Nanobody mutations against the J domain of Coxiella burnetii curved DNA-binding protein

The target was the J domain of curved DNA-binding protein from Coxiella burnetii.

Target sequence: DYYKILGVSRDATADEIKKSYRKLARKYHPDVSSEPNAEEKFKQVKEAYEVLKDVEKRKAYDAIG

Starting nanobody, numbered sequentially along the chain: QVQLVESGGGLVQPGGSLRLSCAASGFTDRINLIAWFRQAPGKEREGVSWLVIGKGTPTYVDSVKDRFTISRHNANNTVYLQMNMLKPEDTAIYYCAAFGLTYRGGLLHFLDYWGQGTQVTVSS

This is the structural model for those sequences.
């Protein structure tokens, strides 16, 4: 679930999604993160953002349910 | 590979009807949603209608509700958009799109495929 990956509600605004993405991308950035599986988590956060930032992809994602 | 080919566009008078077809080839069970989008001159592309494969009820943008009907014919992998009571503001290039959601290597992937579009012009 992309919303869970970004730690936002399904009602989240574009600004909330963008803010959460920036925080998580910094946290998991492979150059600086000490988190286990940071690279995998970074890829997931990036894909979640790429889908949810696009109004039409977000509508498609939500419709798939 | 999934390929989508739209057809059925053309010139029609206000109040007229057109039926668009989207022929899919290479269709896989990784595809969960078929949708129609449109892009009018000088505007952003917008979603028009959505059909979830299997168990979904079709949905529509408010501006076409009760005028457009999306349907699917399983035998030939074709999705239709019946457009009735057409208005000049419906003039656009209409695109068929297919979307899927799958896991690969434990990671969630969003898939999208787009056709080339078919022109619909509503003018007197």
């Amino acid at each position: 679930d992309y919303y869970k990956i970004l730690g936002v509600s399904r009602d989240a605004t574009a600004d909330e999604i963008k803010k959460s993405y920036r925080k998580l991308a910094r946290k998991y950035h492979p150059d600086v993160s000490s988190e286990p599986n940071a690279e995998e988590k970074f890829k997931q956060v990036k894909e979640a953002y790429e889908v949810l930032k696009d109004v039409e992809k977000r509508k498609a994602y939500d419709a798939i349910g | 590979q999934v390929q989508l080919v739209e057809s059925g566009g053309g010139l029609v008078q206000p109040g007229g009807s057109l039926r668009l077809s989207c022929a899919a080839s290479g269709f896989t069970d990784r595809i969960n949603l078929i949708a129609w989008f449109r892009q009018a001159p000088g505007k952003e592309r917008e979603g028009v209608s959505w059909l979830v494969i299997g168990k979904g009820t079709p949905t529509y943008v408010d501006s076409v509700k009760d005028r457009f009907t999306i349907s699917r014919h399983n035998a030939n992998n074709t999705v239709y958009l019946q457009m009735n009571m057409l208005k000049p503001e419906d003039t656009a290039i209409y695109y068929c799109a297919a979307f899927g959601l799958t896991y690969r290597g434990g990671l969630l992937h969003f898939l999208d495929y787009w056709g080339q579009g078919t022109q619909v012009t509503v003018s007197s």

All structures and binding effects here were computed rather than measured, so experiments might show something different.

1. The first mutant was Val52→Met/Leu101→Tyr. In the binder, Val52 of CDR2 grazed target Ala63, and Leu101 of CDR3 rested against target Tyr61. The pair was predicted to diminish binding. No reliable bound structure emerged, so crowding by the larger side chains was only a possible explanation.

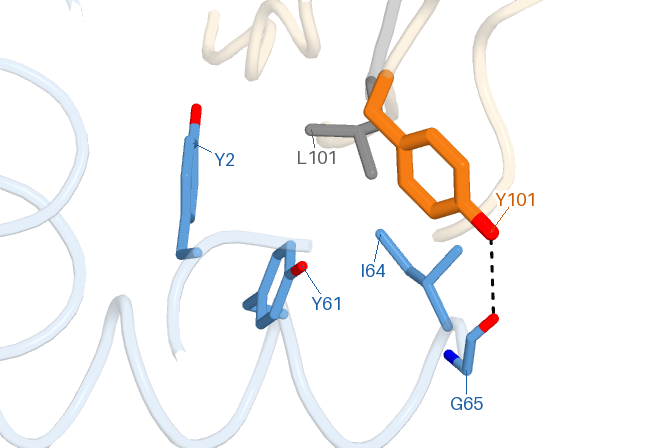
Leu101→Tyr near target Tyr2, Tyr61 and Ile64, with the old side chain in gray, the new one in orange and target residues in blue. In every panel, a dashed line is a polar contact in that particular model; the text counts only contacts that most of the models share.

2. Asn32→Ser shortened a CDR1 residue that lay against target Ile64. Predicted binding was essentially unchanged, and the starting design remained the baseline. Serine still reached Ile64, suggesting that this contact did not need the amide.

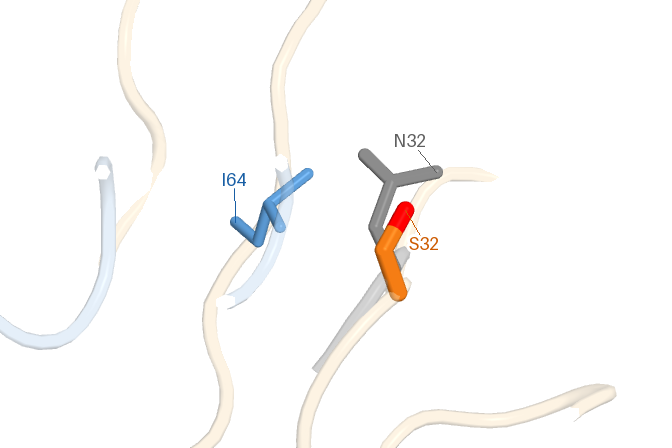
Asn32→Ser beside target Ile64.

3. Leu101→Phe/Phe110→Met altered two CDR3 residues. Leu101 touched target Tyr61, while Phe110 nestled among target Tyr2, Val51, Lys57, Ala60 and Tyr61 and made backbone hydrogen bonds to Tyr2 and Glu47. This combination was expected to diminish binding. The mutant could not be placed confidently, and neither mutation could be blamed alone.

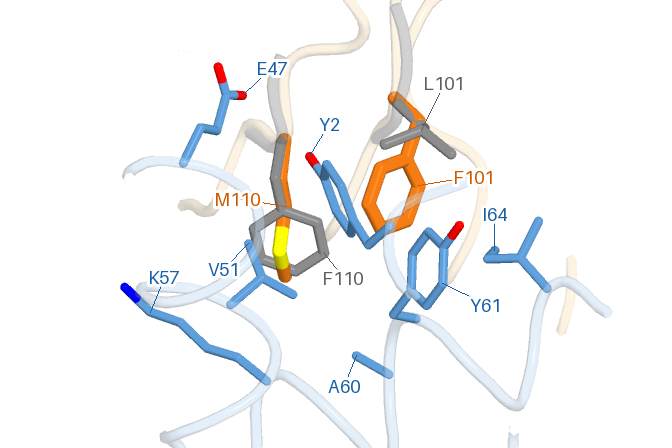
Leu101→Phe/Phe110→Met with target Tyr2, Val51, Lys57 and Tyr61.

4. Leu101→Ile/Phe110→Ile put β-branched side chains at the same two positions around target Tyr61. Diminished binding was again predicted, without a dependable pose. Isoleucine may have filled the space of the flat Phe110 ring poorly, though the change at 101 could also have mattered.

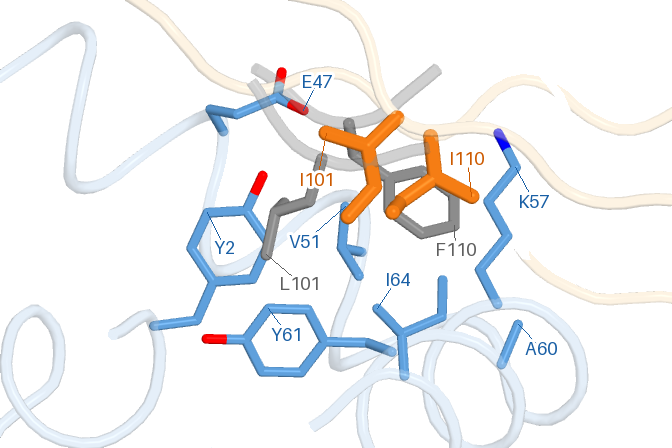
Leu101→Ile/Phe110→Ile with target Tyr2, Val51, Ala60 and Tyr61.

5. Val52→Asn/Asp112→Glu replaced residues that only brushed target Ala63 and Lys57, respectively. The mutant was predicted to boost binding and became the baseline. Asn52 hydrogen-bonded to the Ala63 backbone, Glu112 in CDR3 formed a salt bridge with Lys57, and binder Leu108 gained a backbone hydrogen bond to target Gln44. An amide donor and a longer acidic side chain plausibly both helped, but they were not tested separately.

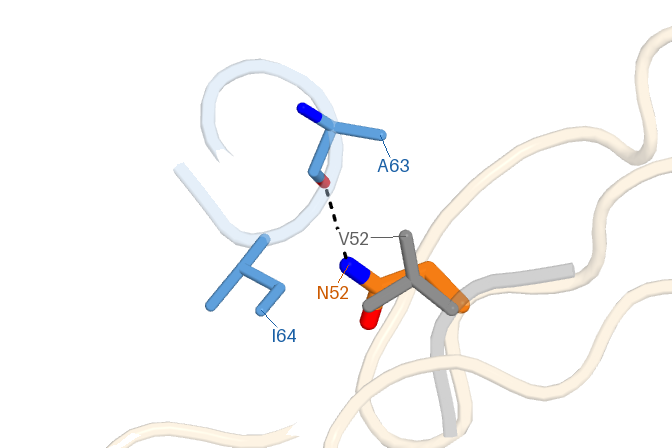
Val52→Asn near target Ala63 and Ile64.

6. Asn32→Ile made the CDR1 neighbor of target Ile64 hydrophobic. Modelled binding stayed about level, so the mutation was not kept. Ile32 made the same contact, and pairing two nonpolar side chains apparently added little here.

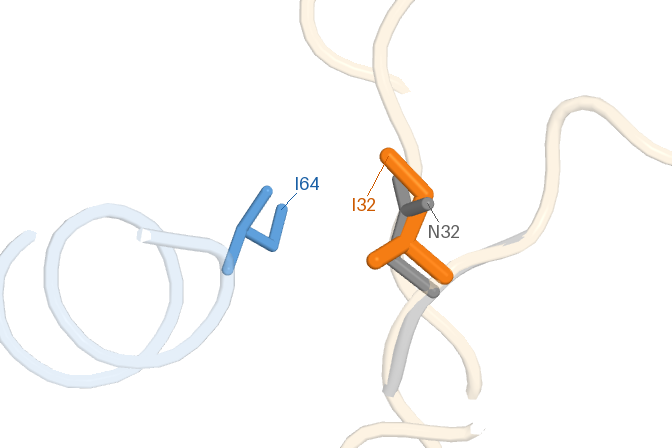
Asn32→Ile beside target Ile64.

7. Phe99→Ser/Phe110→Val exchanged two CDR3 rings for small side chains. Phe99 had covered target Ala60, and Phe110 had contacted target Tyr2, Val51, Lys57 and Tyr61. The mutations were predicted to diminish binding sharply. There was no trustworthy pose to inspect, but lost hydrophobic packing was a likely cause.

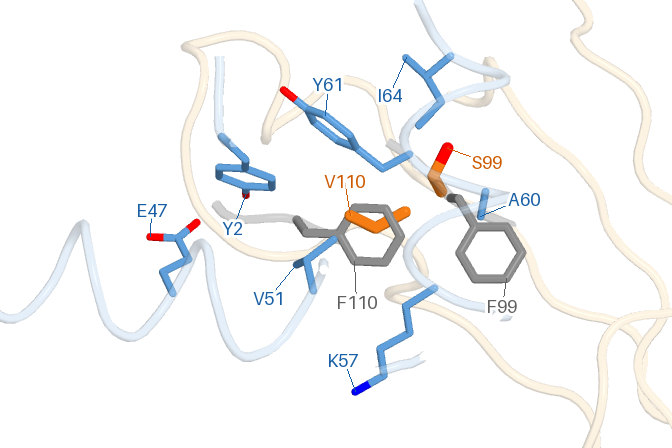
Phe99→Ser/Phe110→Val with target Tyr2, Val51, Ala60 and Tyr61.

8. Phe99→Glu/His109→Tyr changed the ring over target Ala60 and a CDR3 histidine in marginal contact with target Tyr2 and Glu47. In the prediction, binding was greatly diminished. The bound arrangement was uncertain, although a carboxylate would be expected to suit the nonpolar surface around Ala60 poorly.

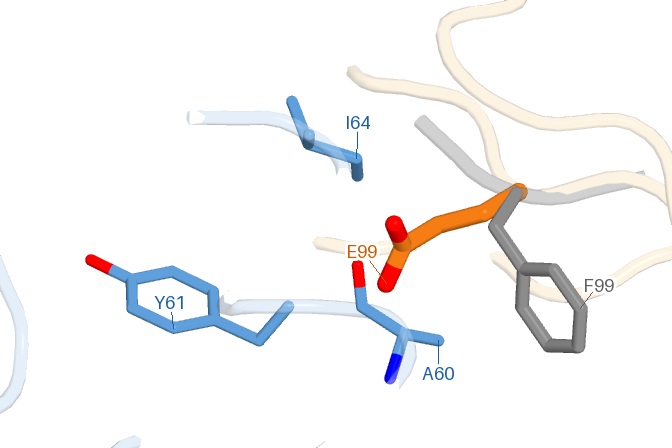
Phe99→Glu, overlaid on the earlier design's pose, with target Ala60, Tyr61 and Ile64.

9. Ile53→Leu/His109→Tyr combined the same histidine mutation, near target Tyr2 and Glu47, with one at a CDR2 residue lacking any consistent target contact. Together they were predicted to boost binding, and both joined the baseline. Leu53 found no steady partner and Tyr109 only skimmed the same two residues, so the contacts did not explain the gain. The result did point to Glu99 as the likelier problem in mutant 8.

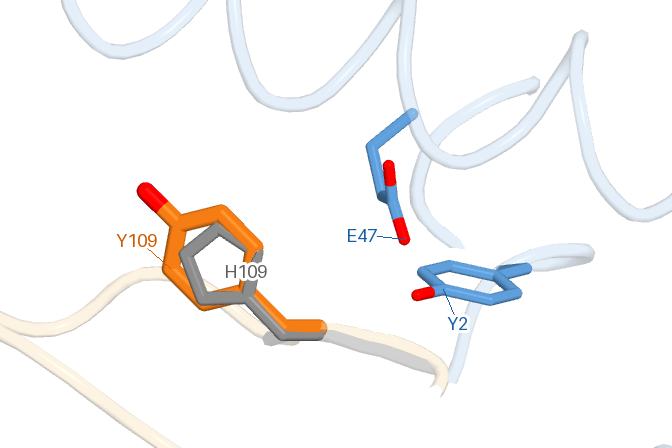
His109→Tyr near target Tyr2 and Glu47.

10. Leu107→Ile reshaped a CDR3 side chain lying along a target helix at Glu40, Lys43 and Gln44. A boost in binding was predicted, and the mutation was carried forward. Ile107 kept those partners, while binder Tyr109 now settled against target Glu47. Moving the branch point may have seated this part of the loop more snugly.

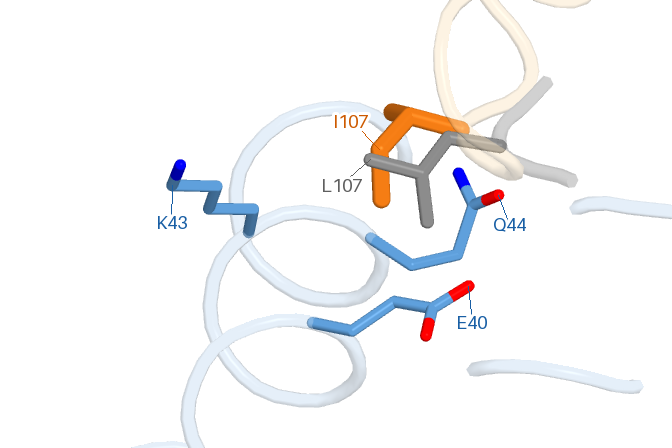
Leu107→Ile with target Glu40, Lys43 and Gln44.

11. Ile107→Asp placed a charge where isoleucine had met target Glu40, Lys43 and Gln44. It was predicted to diminish binding severely. Asp107 hydrogen-bonded to Gln44 but sat close to the similarly charged Glu40. Binder Gly47 and Leu108 lost their backbone hydrogen bonds to target Glu56 and Gln44, respectively, and Tyr109 lost its packing on target Glu47. Repulsion and the missing nonpolar contact probably unsettled the wider interface.

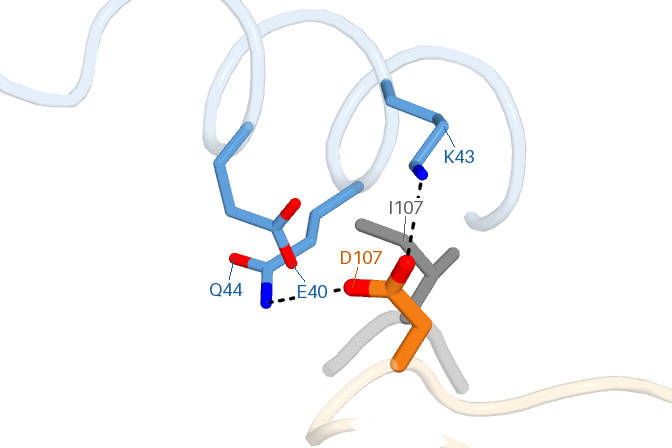
Ile107→Asp with target Glu40, Lys43 and Gln44.

12. Ile107→Phe offered an aromatic ring to the same stretch of target helix. Computed binding was strongly diminished. The ring still touched Glu40, Lys43 and Gln44, but binder Leu108 lost its bond to Gln44, and Tyr109 no longer packed against target Glu47. Hydrophobicity alone seemed insufficient, with the extra bulk perhaps displacing neighboring loop residues.

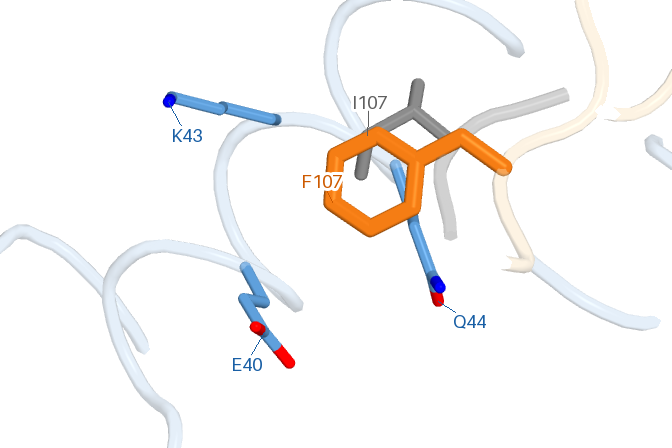
Ile107→Phe with target Glu40, Lys43 and Gln44.

13. Phe99→Leu/Leu101→Asn changed the ring on target Ala60 and the leucine that by now spanned target Tyr61 and Ile64. This mutant was predicted to diminish binding by a wide margin. Leu99 made only glancing contact with Ala60 and Ile64, as did Asn101 with Tyr61 and Ile64, and binder framework residue Phe37 lost its packing against target Glu56. A smaller side chain and a polar one probably left this hydrophobic patch poorly covered.

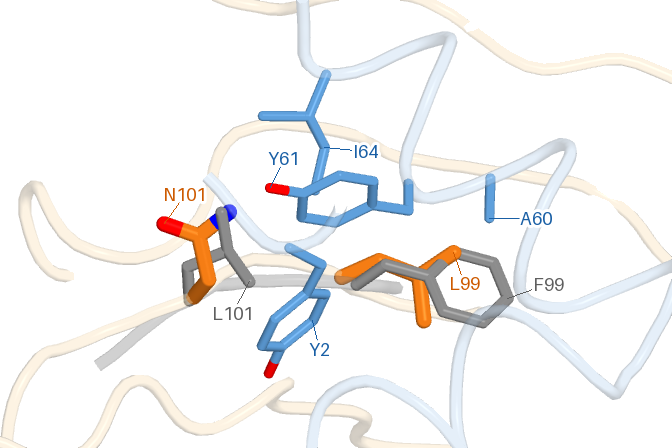
Phe99→Leu/Leu101→Asn with target Ala60, Tyr61 and Ile64.

14. Asn32→Lys/Ile34→Leu varied CDR1, where Asn32 touched target Ile64 and Ile34 had no stable target contact. The prediction showed little change in binding, and the baseline stood. Lys32 met Ile64, as every residue tried there had, while Leu34 gained no partner.

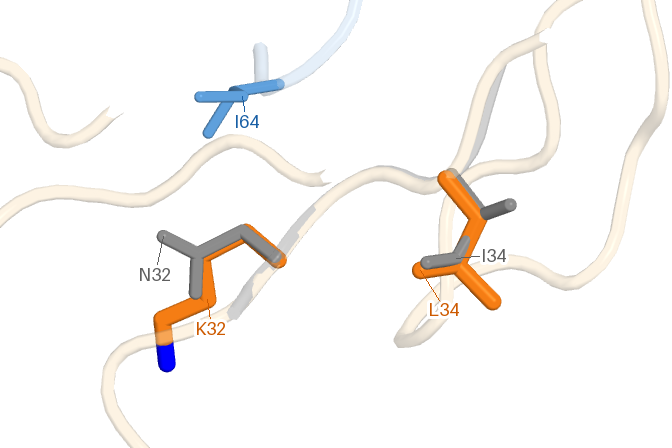
Asn32→Lys/Ile34→Leu with target Ile64.

15. Asn52→Asp/Leu101→Tyr replaced the amide bonded to the backbone of target Ala63 and Ile64, along with the leucine on target Tyr61 and Ile64. The pair was expected to diminish binding substantially. No convincing complex was obtained. Aspartate cannot donate hydrogen bonds as asparagine does, and tyrosine may have been too large, but their effects could not be separated.

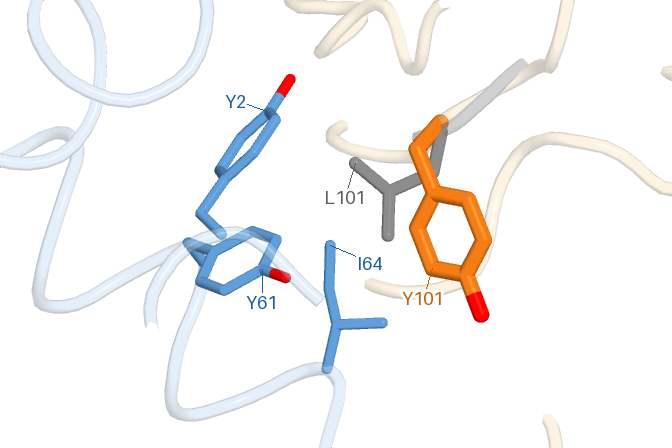
Leu101→Tyr near target Tyr2, Tyr61 and Ile64.

16. Leu101→Met/Leu108→Arg changed two CDR3 leucines. Leu101 contacted target Tyr61 and Ile64, while Leu108 leaned on target Tyr2 and made backbone hydrogen bonds to Tyr2 and Gln44. The mutations were predicted to diminish binding. Met101 kept its partners and added Tyr2, but Arg108 retained only the bond to Tyr2, and binder Ile107 slipped off Gln44. The losses clustered around the arginine, making it the likelier cause, though it was never tested alone.

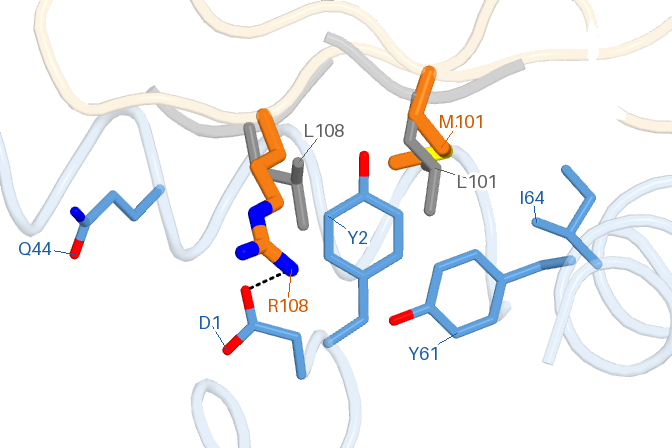
Leu101→Met/Leu108→Arg with target Tyr2, Gln44, Tyr61 and Ile64.

The best design overall was mutant 10, carrying Val52→Asn/Ile53→Leu/Leu107→Ile/His109→Tyr/Asp112→Glu. These mutations were predicted to boost binding greatly over the start, with moderate confidence in the modelled interface.

Final sequence: QVQLVESGGGLVQPGGSLRLSCAASGFTDRINLIAWFRQAPGKEREGVSWLNLGKGTPTYVDSVKDRFTISRHNANNTVYLQMNMLKPEDTAIYYCAAFGLTYRGGILYFLEYWGQGTQVTVSS

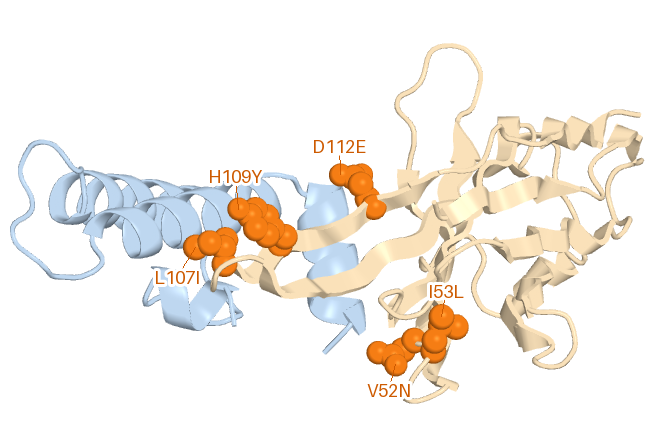
The final complex, with the target in pale blue, the binder in pale orange and side chains that differ from the start as orange spheres.

For this target, the predictions favored a largely hydrophobic CDR3. Binder Phe110 sat among target Tyr2, Val51, Lys57, Ala60 and Tyr61, with Phe99 on target Ala60, Leu101 on target Tyr61 and Ile64, and Leu108 on target Tyr2. At binder position 107, isoleucine was preferred to leucine and came with Tyr109 packing against target Glu47. The favored polar residues, introduced together, were a hydrogen-bond donor at 52 for the target backbone at Ala63 and Ile64, and glutamate at 112 for target Lys57. Binder Leu33, Phe37 and Gly47 also made contacts but were never varied, while position 32 accepted small, hydrophobic and positive side chains.

The predictions argued against an acid or a bulky ring at 107. They also disfavored every mutant that replaced Phe99, Leu101, Leu108 or Phe110, although those mutations always came in pairs, leaving their individual costs uncertain.